The target is a DUF1653 domain-containing protein from Lachnospiraceae, possibly one domain of it, with this sequence: METLKRNFTSGDIVKHFKRETVDRNSSTYLYKIIGVATHTETREPMMVYQALYGDCQIYVRPYEMFMEKVDTKKYPDIKQLYRFEKIKLSEKEKENINITYGIDL

The starting design is a minibinder of 69 residues: MKFKDLSPERKAQKRRQLKSLKAMLPGDEKFKDDDGEEIPAGFSEEELAEIAKEVFTPDELEQLIKEDE

The site centres on the target's strands, where Ile34, Ala37, Met46, Val48, Ile58 and Val60 offer a nonpolar surface. The binder covers it with its two helices, its first strand and a loop. That loop also hydrogen bonds to target His39 and Thr40, while the first helix reaches target Asp55, Thr100 and Tyr101. An acidic stretch of the binder, Asp33 to Asp35, meets a polar patch formed by target His16, Tyr49, Arg61 and Arg83. All structures and changes in binding described here come from computation, not experiment.

## Mutant 1: Q13F

Q13F is expected to reduce affinity. In the binder's first helix, Gln13 hydrogen bonds to the backbone of target Gly54 and rests against Asp55. Phenylalanine cannot make that bond and lies on target Tyr101 instead. Binder Arg10 loses its contact with that tyrosine, and binder Gln17 loses its hydrogen bonds, so the ring may cost its neighbours more than it adds.

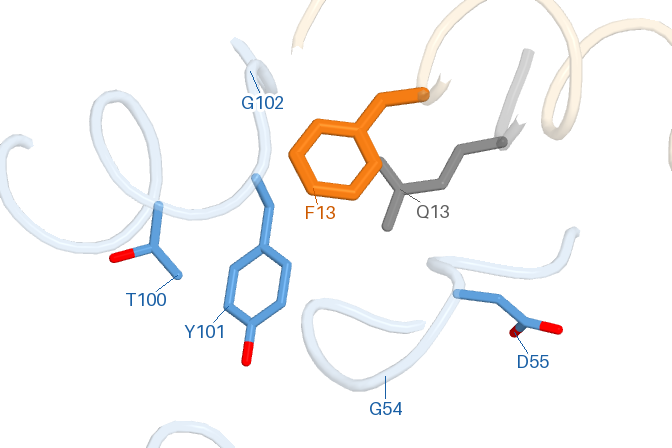
Q13F near target Gly54, Asp55 and Tyr101, with the old side chain gray, the new one orange and target residues blue. Throughout, dashed lines are the polar contacts of just the one model drawn; the description keeps to bonds found in a majority of the models.

## Mutant 2: D33W

Lower affinity is also predicted for D33W. Asp33, on the binder's first strand, forms a salt bridge with target Arg61. With tryptophan there, the binder cannot be placed reliably on the target, plausibly because a bulky, neutral ring is a poor replacement for the arginine's charged partner.

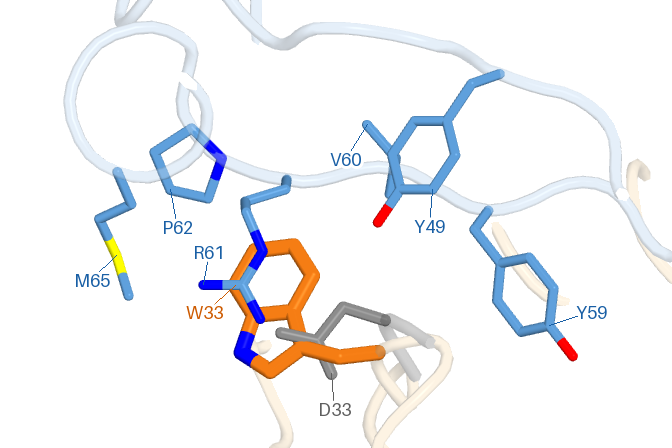
D33W beside target Tyr59, Val60, Arg61 and Pro62.

## Mutant 3: F43L

F43L is expected to enhance affinity and is carried forward. From the loop before the binder's second helix, Phe43 spreads over target Ala37, Thr38, His39, Met46 and Val60. Leucine touches only Ala37 and Met46, while binder Phe31 gains contact with target Tyr59. A smaller side chain that is still hydrophobic may let the loop settle more comfortably.

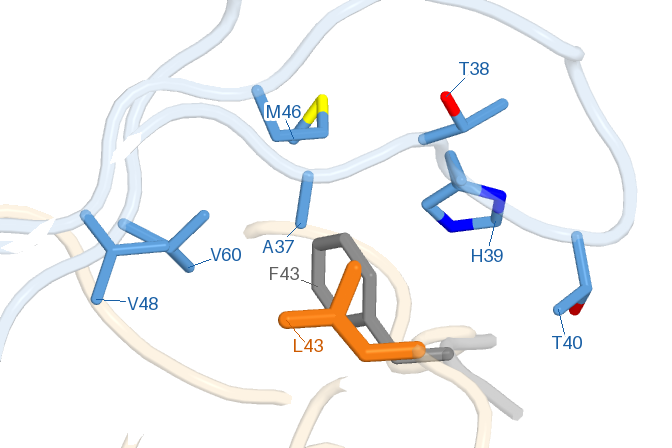
F43L among target Ala37, His39, Met46 and Val60.

## Mutant 4: I51N

Added to F43L, I51N is expected to reduce affinity sharply and is not kept. Ile51, in the binder's second helix, sits against target Val48. The mutant has no dependable modelled placement, so its contacts cannot be read. One possible cost is putting a polar amide against a nonpolar side chain.

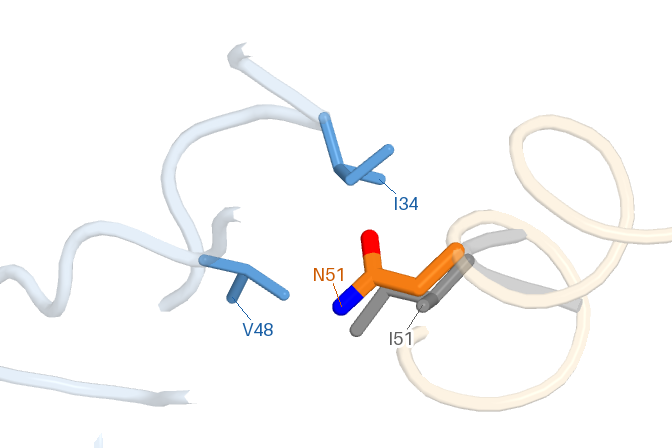
I51N laid onto the earlier design's pose, near target Ile34 and Val48.

## Mutant 5: Q17L

The substitution Q17L is predicted to enhance affinity, making Q17L/F43L the best design so far. Gln17, in the first helix, hydrogen bonds to the backbone of target Asp55 and Cys56 and touches Cys56 and Ile58. Leucine retains only the Ile58 contact, and binder Arg16 loses its salt bridge to target Asp55.

In exchange, binder Gln13 bonds to the backbone of target Tyr101, and binder Arg10 and Phe31 reach target Gly102 and His39, respectively. Leucine probably suits the nonpolar Ile58 better, and releasing the old bonds may let the helix shift.

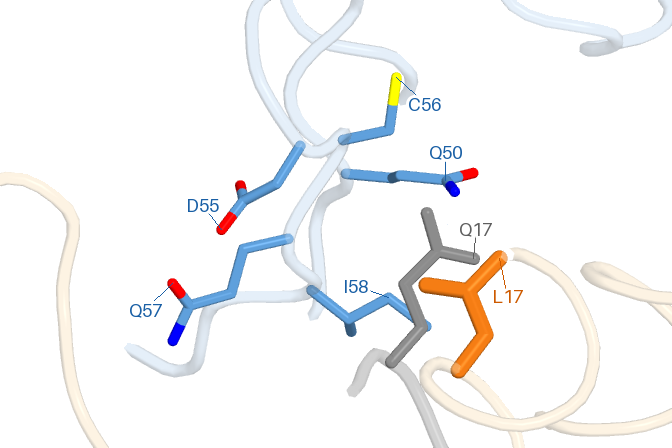
Q17L beside target Asp55, Cys56 and Ile58.

## Mutant 6: E54Y

A large loss of affinity is expected from E54Y. Glu54, in the binder's second helix, lies against target Ser10 and Ile34, whereas tyrosine touches only Ser10. Losing the Ile34 contact, the negative charge or both could account for the result.

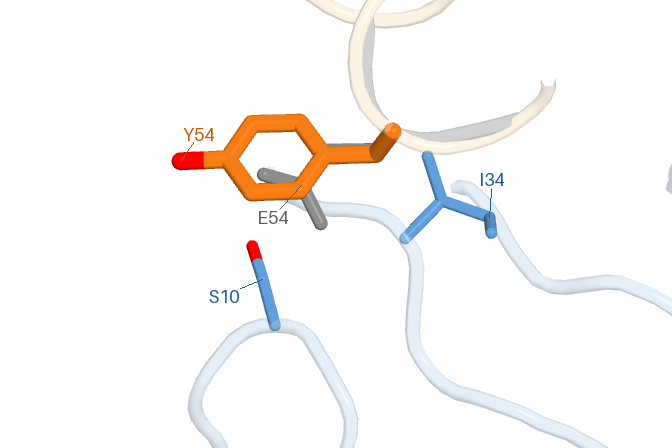
E54Y with target Ser10 and Ile34.

## Mutant 7: G42T

G42T is expected to reduce affinity greatly. Gly42, in the binder's loop, hydrogen bonds through its backbone to target Thr40. Threonine preserves this bonding and adds packing against Thr40, although binder Asp34 loses its salt bridge to target Arg83. The local contacts do not explain the loss. Perhaps the loop needs a shape that glycine adopts more easily than a beta-branched residue.

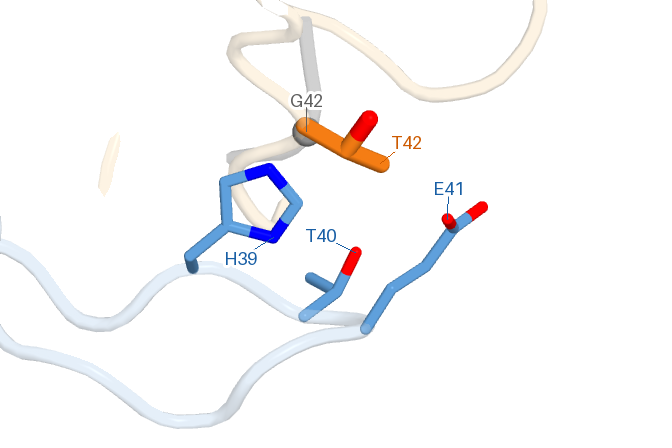
G42T alongside target His39, Thr40 and Glu41.

## Mutant 8: A41M

Predicted affinity falls steeply with A41M. Ala41, in the same loop, only grazes target His39, and methionine does no more. Elsewhere, the backbone hydrogen bond between binder Lys32 and target Val60 disappears. The longer side chain appears to gain nothing and may unsettle the binder's strands.

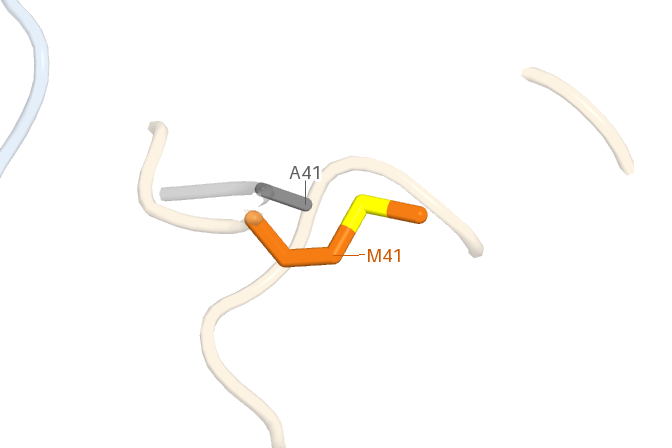
A41M, with no target residue close enough to be drawn.

## Mutant 9: P26L

P26L is likewise expected to reduce affinity by a wide margin. Pro26, in the loop after the first helix, brushes target Thr40, while leucine finds no consistent partner. Binder Phe31 and Ile39 both lose contact with target Met46. Since proline restricts the backbone, its contribution may lie in shaping the binder.

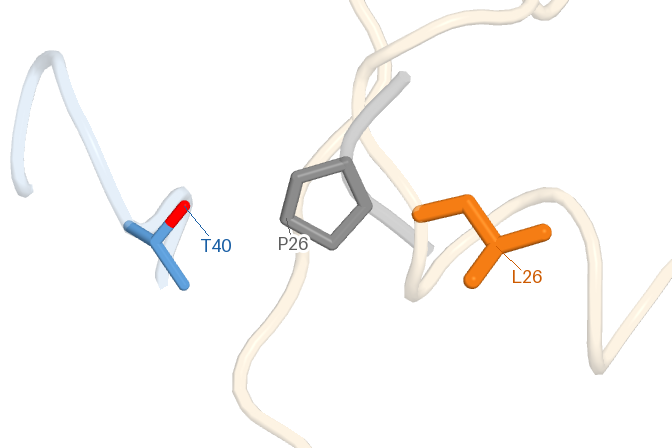
P26L near target Thr40.

## Mutant 10: K32F

K32F is predicted to weaken binding. Lys32, on the binder's first strand, makes a backbone-to-backbone hydrogen bond with target Val60. Phenylalanine loses that bond and only skims target Tyr59 and Val60. New contacts elsewhere, including binder Ile39 with target Val60, apparently do not compensate. A side chain can thus matter even where the contact belongs to the backbone.

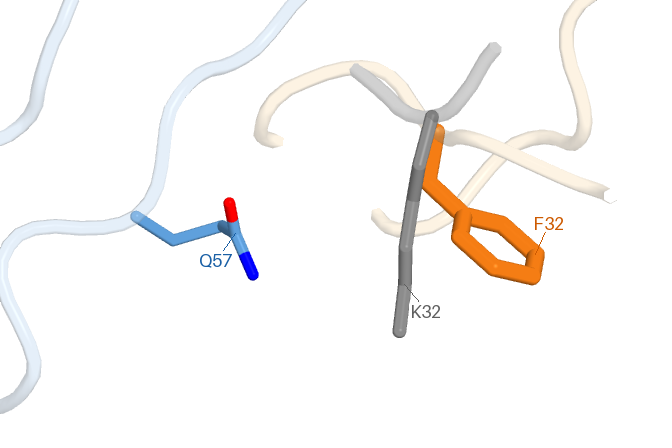
K32F near target Gln57.

## Mutant 11: I51N

Made this time on Q17L/F43L, I51N is expected to enhance affinity, and it joins the best design so far. Binder Ile51 touches target Ile34 and Val48, whereas asparagine lies against Ile34 and Gly35, with no hydrogen bond to the target seen. Binder Ala41 and Leu43 gain contacts with target His39, and binder Ile39 reaches target Val60, so the benefit may come from better seating of the loop.

Binder Phe31 loses target His39 and Met46, as it does in mutants 6 to 10, so that loss alone is unlikely to explain their outcomes. Only Q17L separates this mutant from mutant 4, which suggests that the effect of Asn51 depends on how the first helix sits.

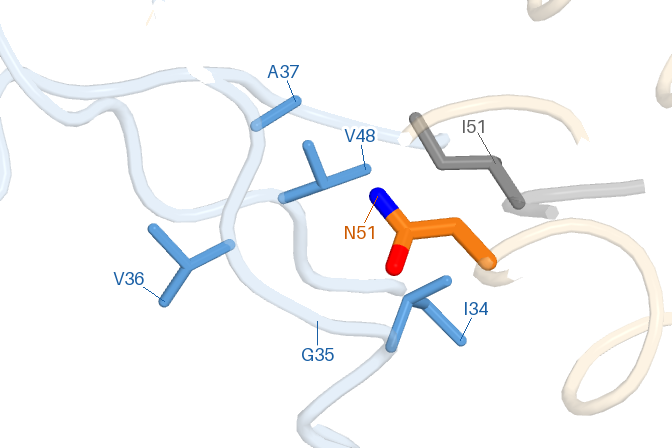
I51N among target Ile34, Gly35 and Val48.

## Mutant 12: I39T

I39T is expected to leave affinity about the same and is not adopted. On the binder's second strand, Ile39 touches target Val60, while threonine touches target Met46 instead. Both side chains are beta-branched, and one small contact seems to stand in for the other.

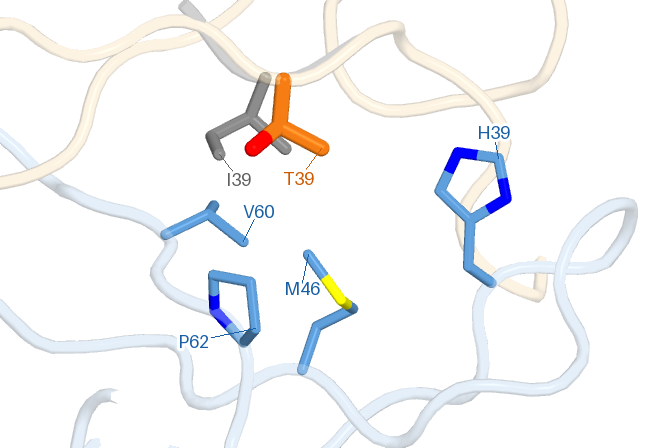
I39T near target His39, Met46, Val60 and Pro62.

## Mutant 13: L21Y

A severe drop in affinity is predicted for L21Y. Leu21, in the binder's first helix, rests on target Ile58, and the mutant yields no trustworthy arrangement of the complex. Tyrosine may be too large for this nonpolar spot, or its hydroxyl may lack a partner there.

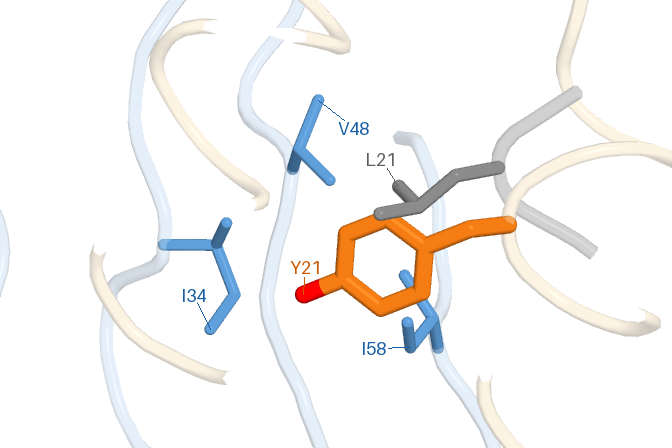
L21Y laid onto the earlier design's pose, near target Ile34, Val48 and Ile58.

## Mutant 14: D34S

With D34S, expected affinity is essentially unchanged, so aspartate stays. Asp34, in the turn between the binder's strands, hydrogen bonds to target His16 and Tyr49, touches Phe84 and forms a salt bridge with Arg83. Of these partners serine keeps only Tyr49, but it adds target Tyr31 and Tyr59, and binder Asp35 takes up a bond to target His16. This rearrangement may offset the missing charge.

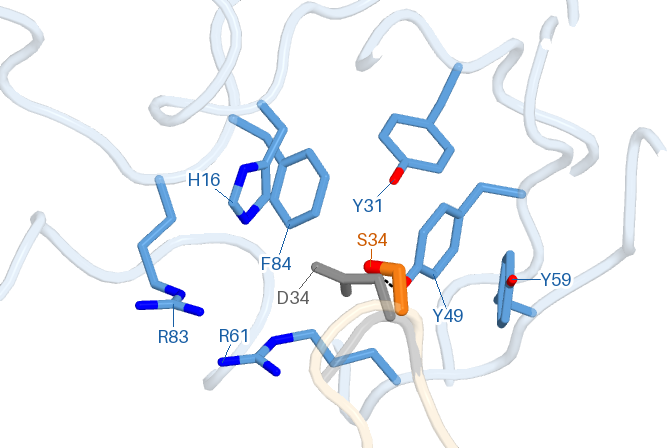
D34S among target His16, Tyr31, Tyr49, Tyr59 and Arg83.

## Mutant 15: K32F

Repeated with Asn51 now in the binder, K32F is expected to reduce affinity strongly. Binder Lys32 still pairs its backbone with target Val60, but this time phenylalanine leaves the binder's position uncertain. The substitution is unfavorable in both backgrounds, possibly because it disturbs that strand pairing.

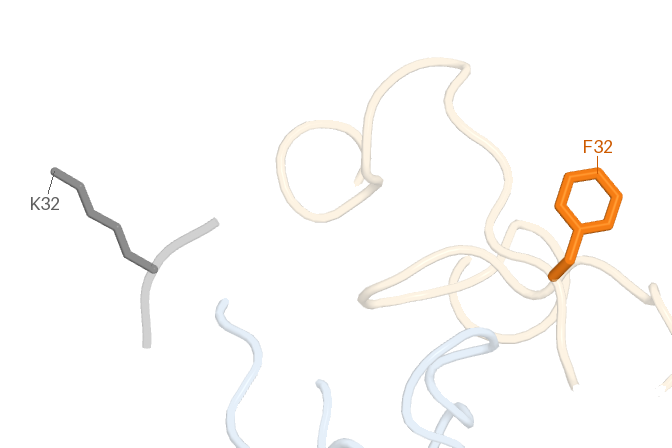
K32F laid onto the earlier design's pose, with no target residue close enough to be drawn.

## Mutant 16: R10G

R10G is predicted to cost a great deal of affinity. Arg10, in the binder's first helix, hydrogen bonds to the backbone of target Thr100 and lies along Tyr101 and Gly102. No convincing complex emerges for the mutant. Glycine has no side chain to make those contacts and tends to destabilize helices, so either effect could contribute.

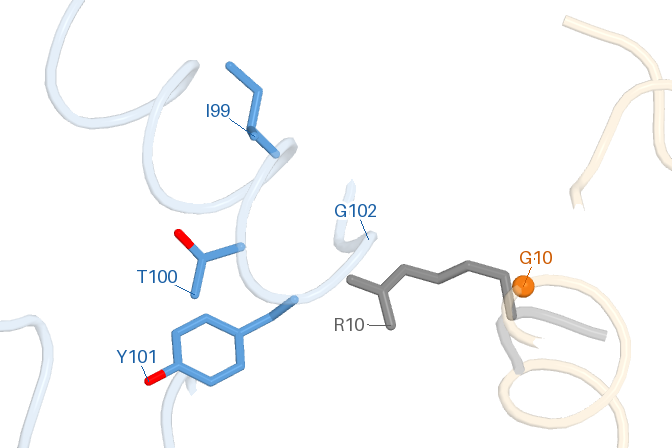
R10G laid onto the earlier design's pose, near target Thr100, Tyr101 and Gly102.

## Mutant 17: D34W

D34W is expected to reduce affinity. In the binder's turn, tryptophan spreads across target His16, Lys18, Tyr29, Tyr31 and Tyr59 and hydrogen bonds to Tyr31. It gives up aspartate's bonds to target His16, Tyr49 and Arg83. Because serine is tolerated without a charge, the likelier causes are excess bulk or the loss of bonding to Tyr49.

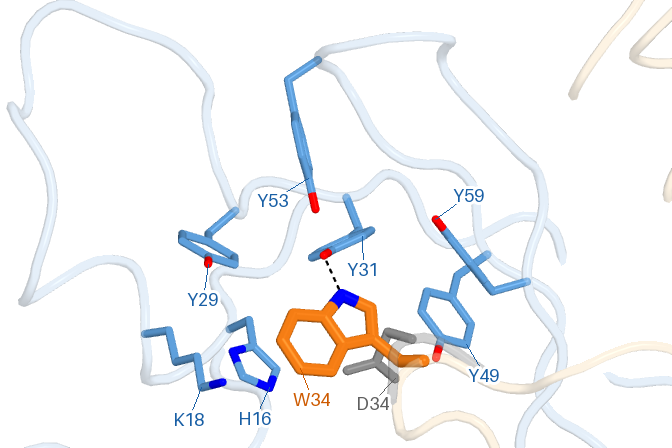
D34W among target His16, Lys18, Tyr29, Tyr31, Tyr49 and Tyr59.

## Mutant 18: E47Q

No appreciable change in affinity is expected from E47Q, and it is not kept. Glu47, in the binder's second helix, rests on target Ala37 and hydrogen bonds to the backbone and side chain of Thr38. Glutamine reproduces these contacts, suggesting that shape and hydrogen bonding matter more here than charge.

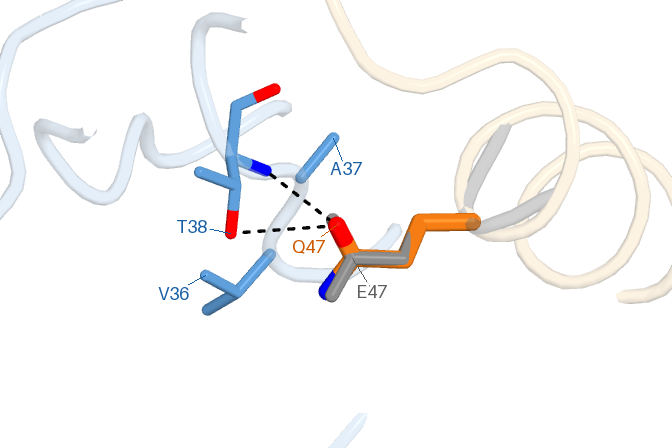
E47Q beside target Val36, Ala37 and Thr38.

## The final design

The best design overall carries Q17L/F43L/I51N: MKFKDLSPERKAQKRRLLKSLKAMLPGDEKFKDDDGEEIPAGLSEEELAENAKEVFTPDELEQLIKEDE

Its interface is modelled with confidence, and it is expected to bind far better than the starting design.

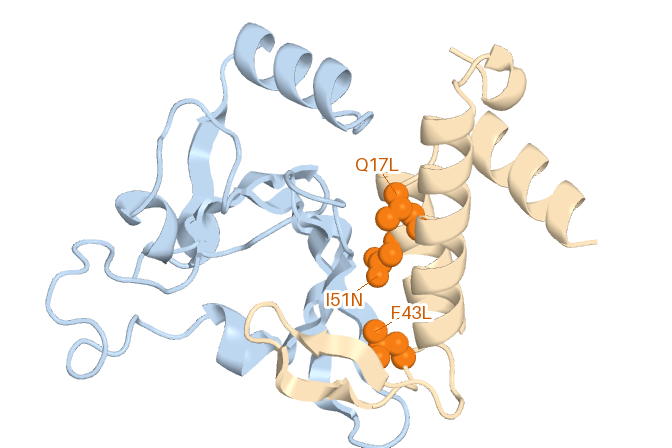
The final complex, with the target pale blue, the binder pale orange and the side chains changed by Q17L/F43L/I51N as orange spheres.

## What the target wants from a binder

The predictions favor moderately sized aliphatic side chains over the target's nonpolar strands. Binder Leu17 and Leu21 cover target Ile58, and binder Leu43 covers target Ala37 and Met46. At positions 21 and 43, leucine fares better than the aromatic alternative. Beside target Ile34, the binder does better with Glu54 than with tyrosine, while Asn51 helps only in the background containing Leu17.

Around this centre, the predictions favor preserving specific polar contacts: binder Arg10 with the backbone of target Thr100, binder Asp33 with target Arg61, and the backbones of binder Lys32 and Gly42 with target Val60 and Thr40, respectively. Binder position 34 suits a small residue that bonds to target Tyr49, either aspartate or serine. Position 47 accepts glutamate or glutamine against target Thr38, and position 39 accepts isoleucine or threonine.

The main thing to avoid is added bulk. Every aromatic residue introduced, at binder positions 13, 21, 32, 33, 34 and 54, lowers predicted affinity. So do the larger replacements for the binder's loop residues Pro26, Ala41 and Gly42, even though these residues offer little or no side-chain contact to the target.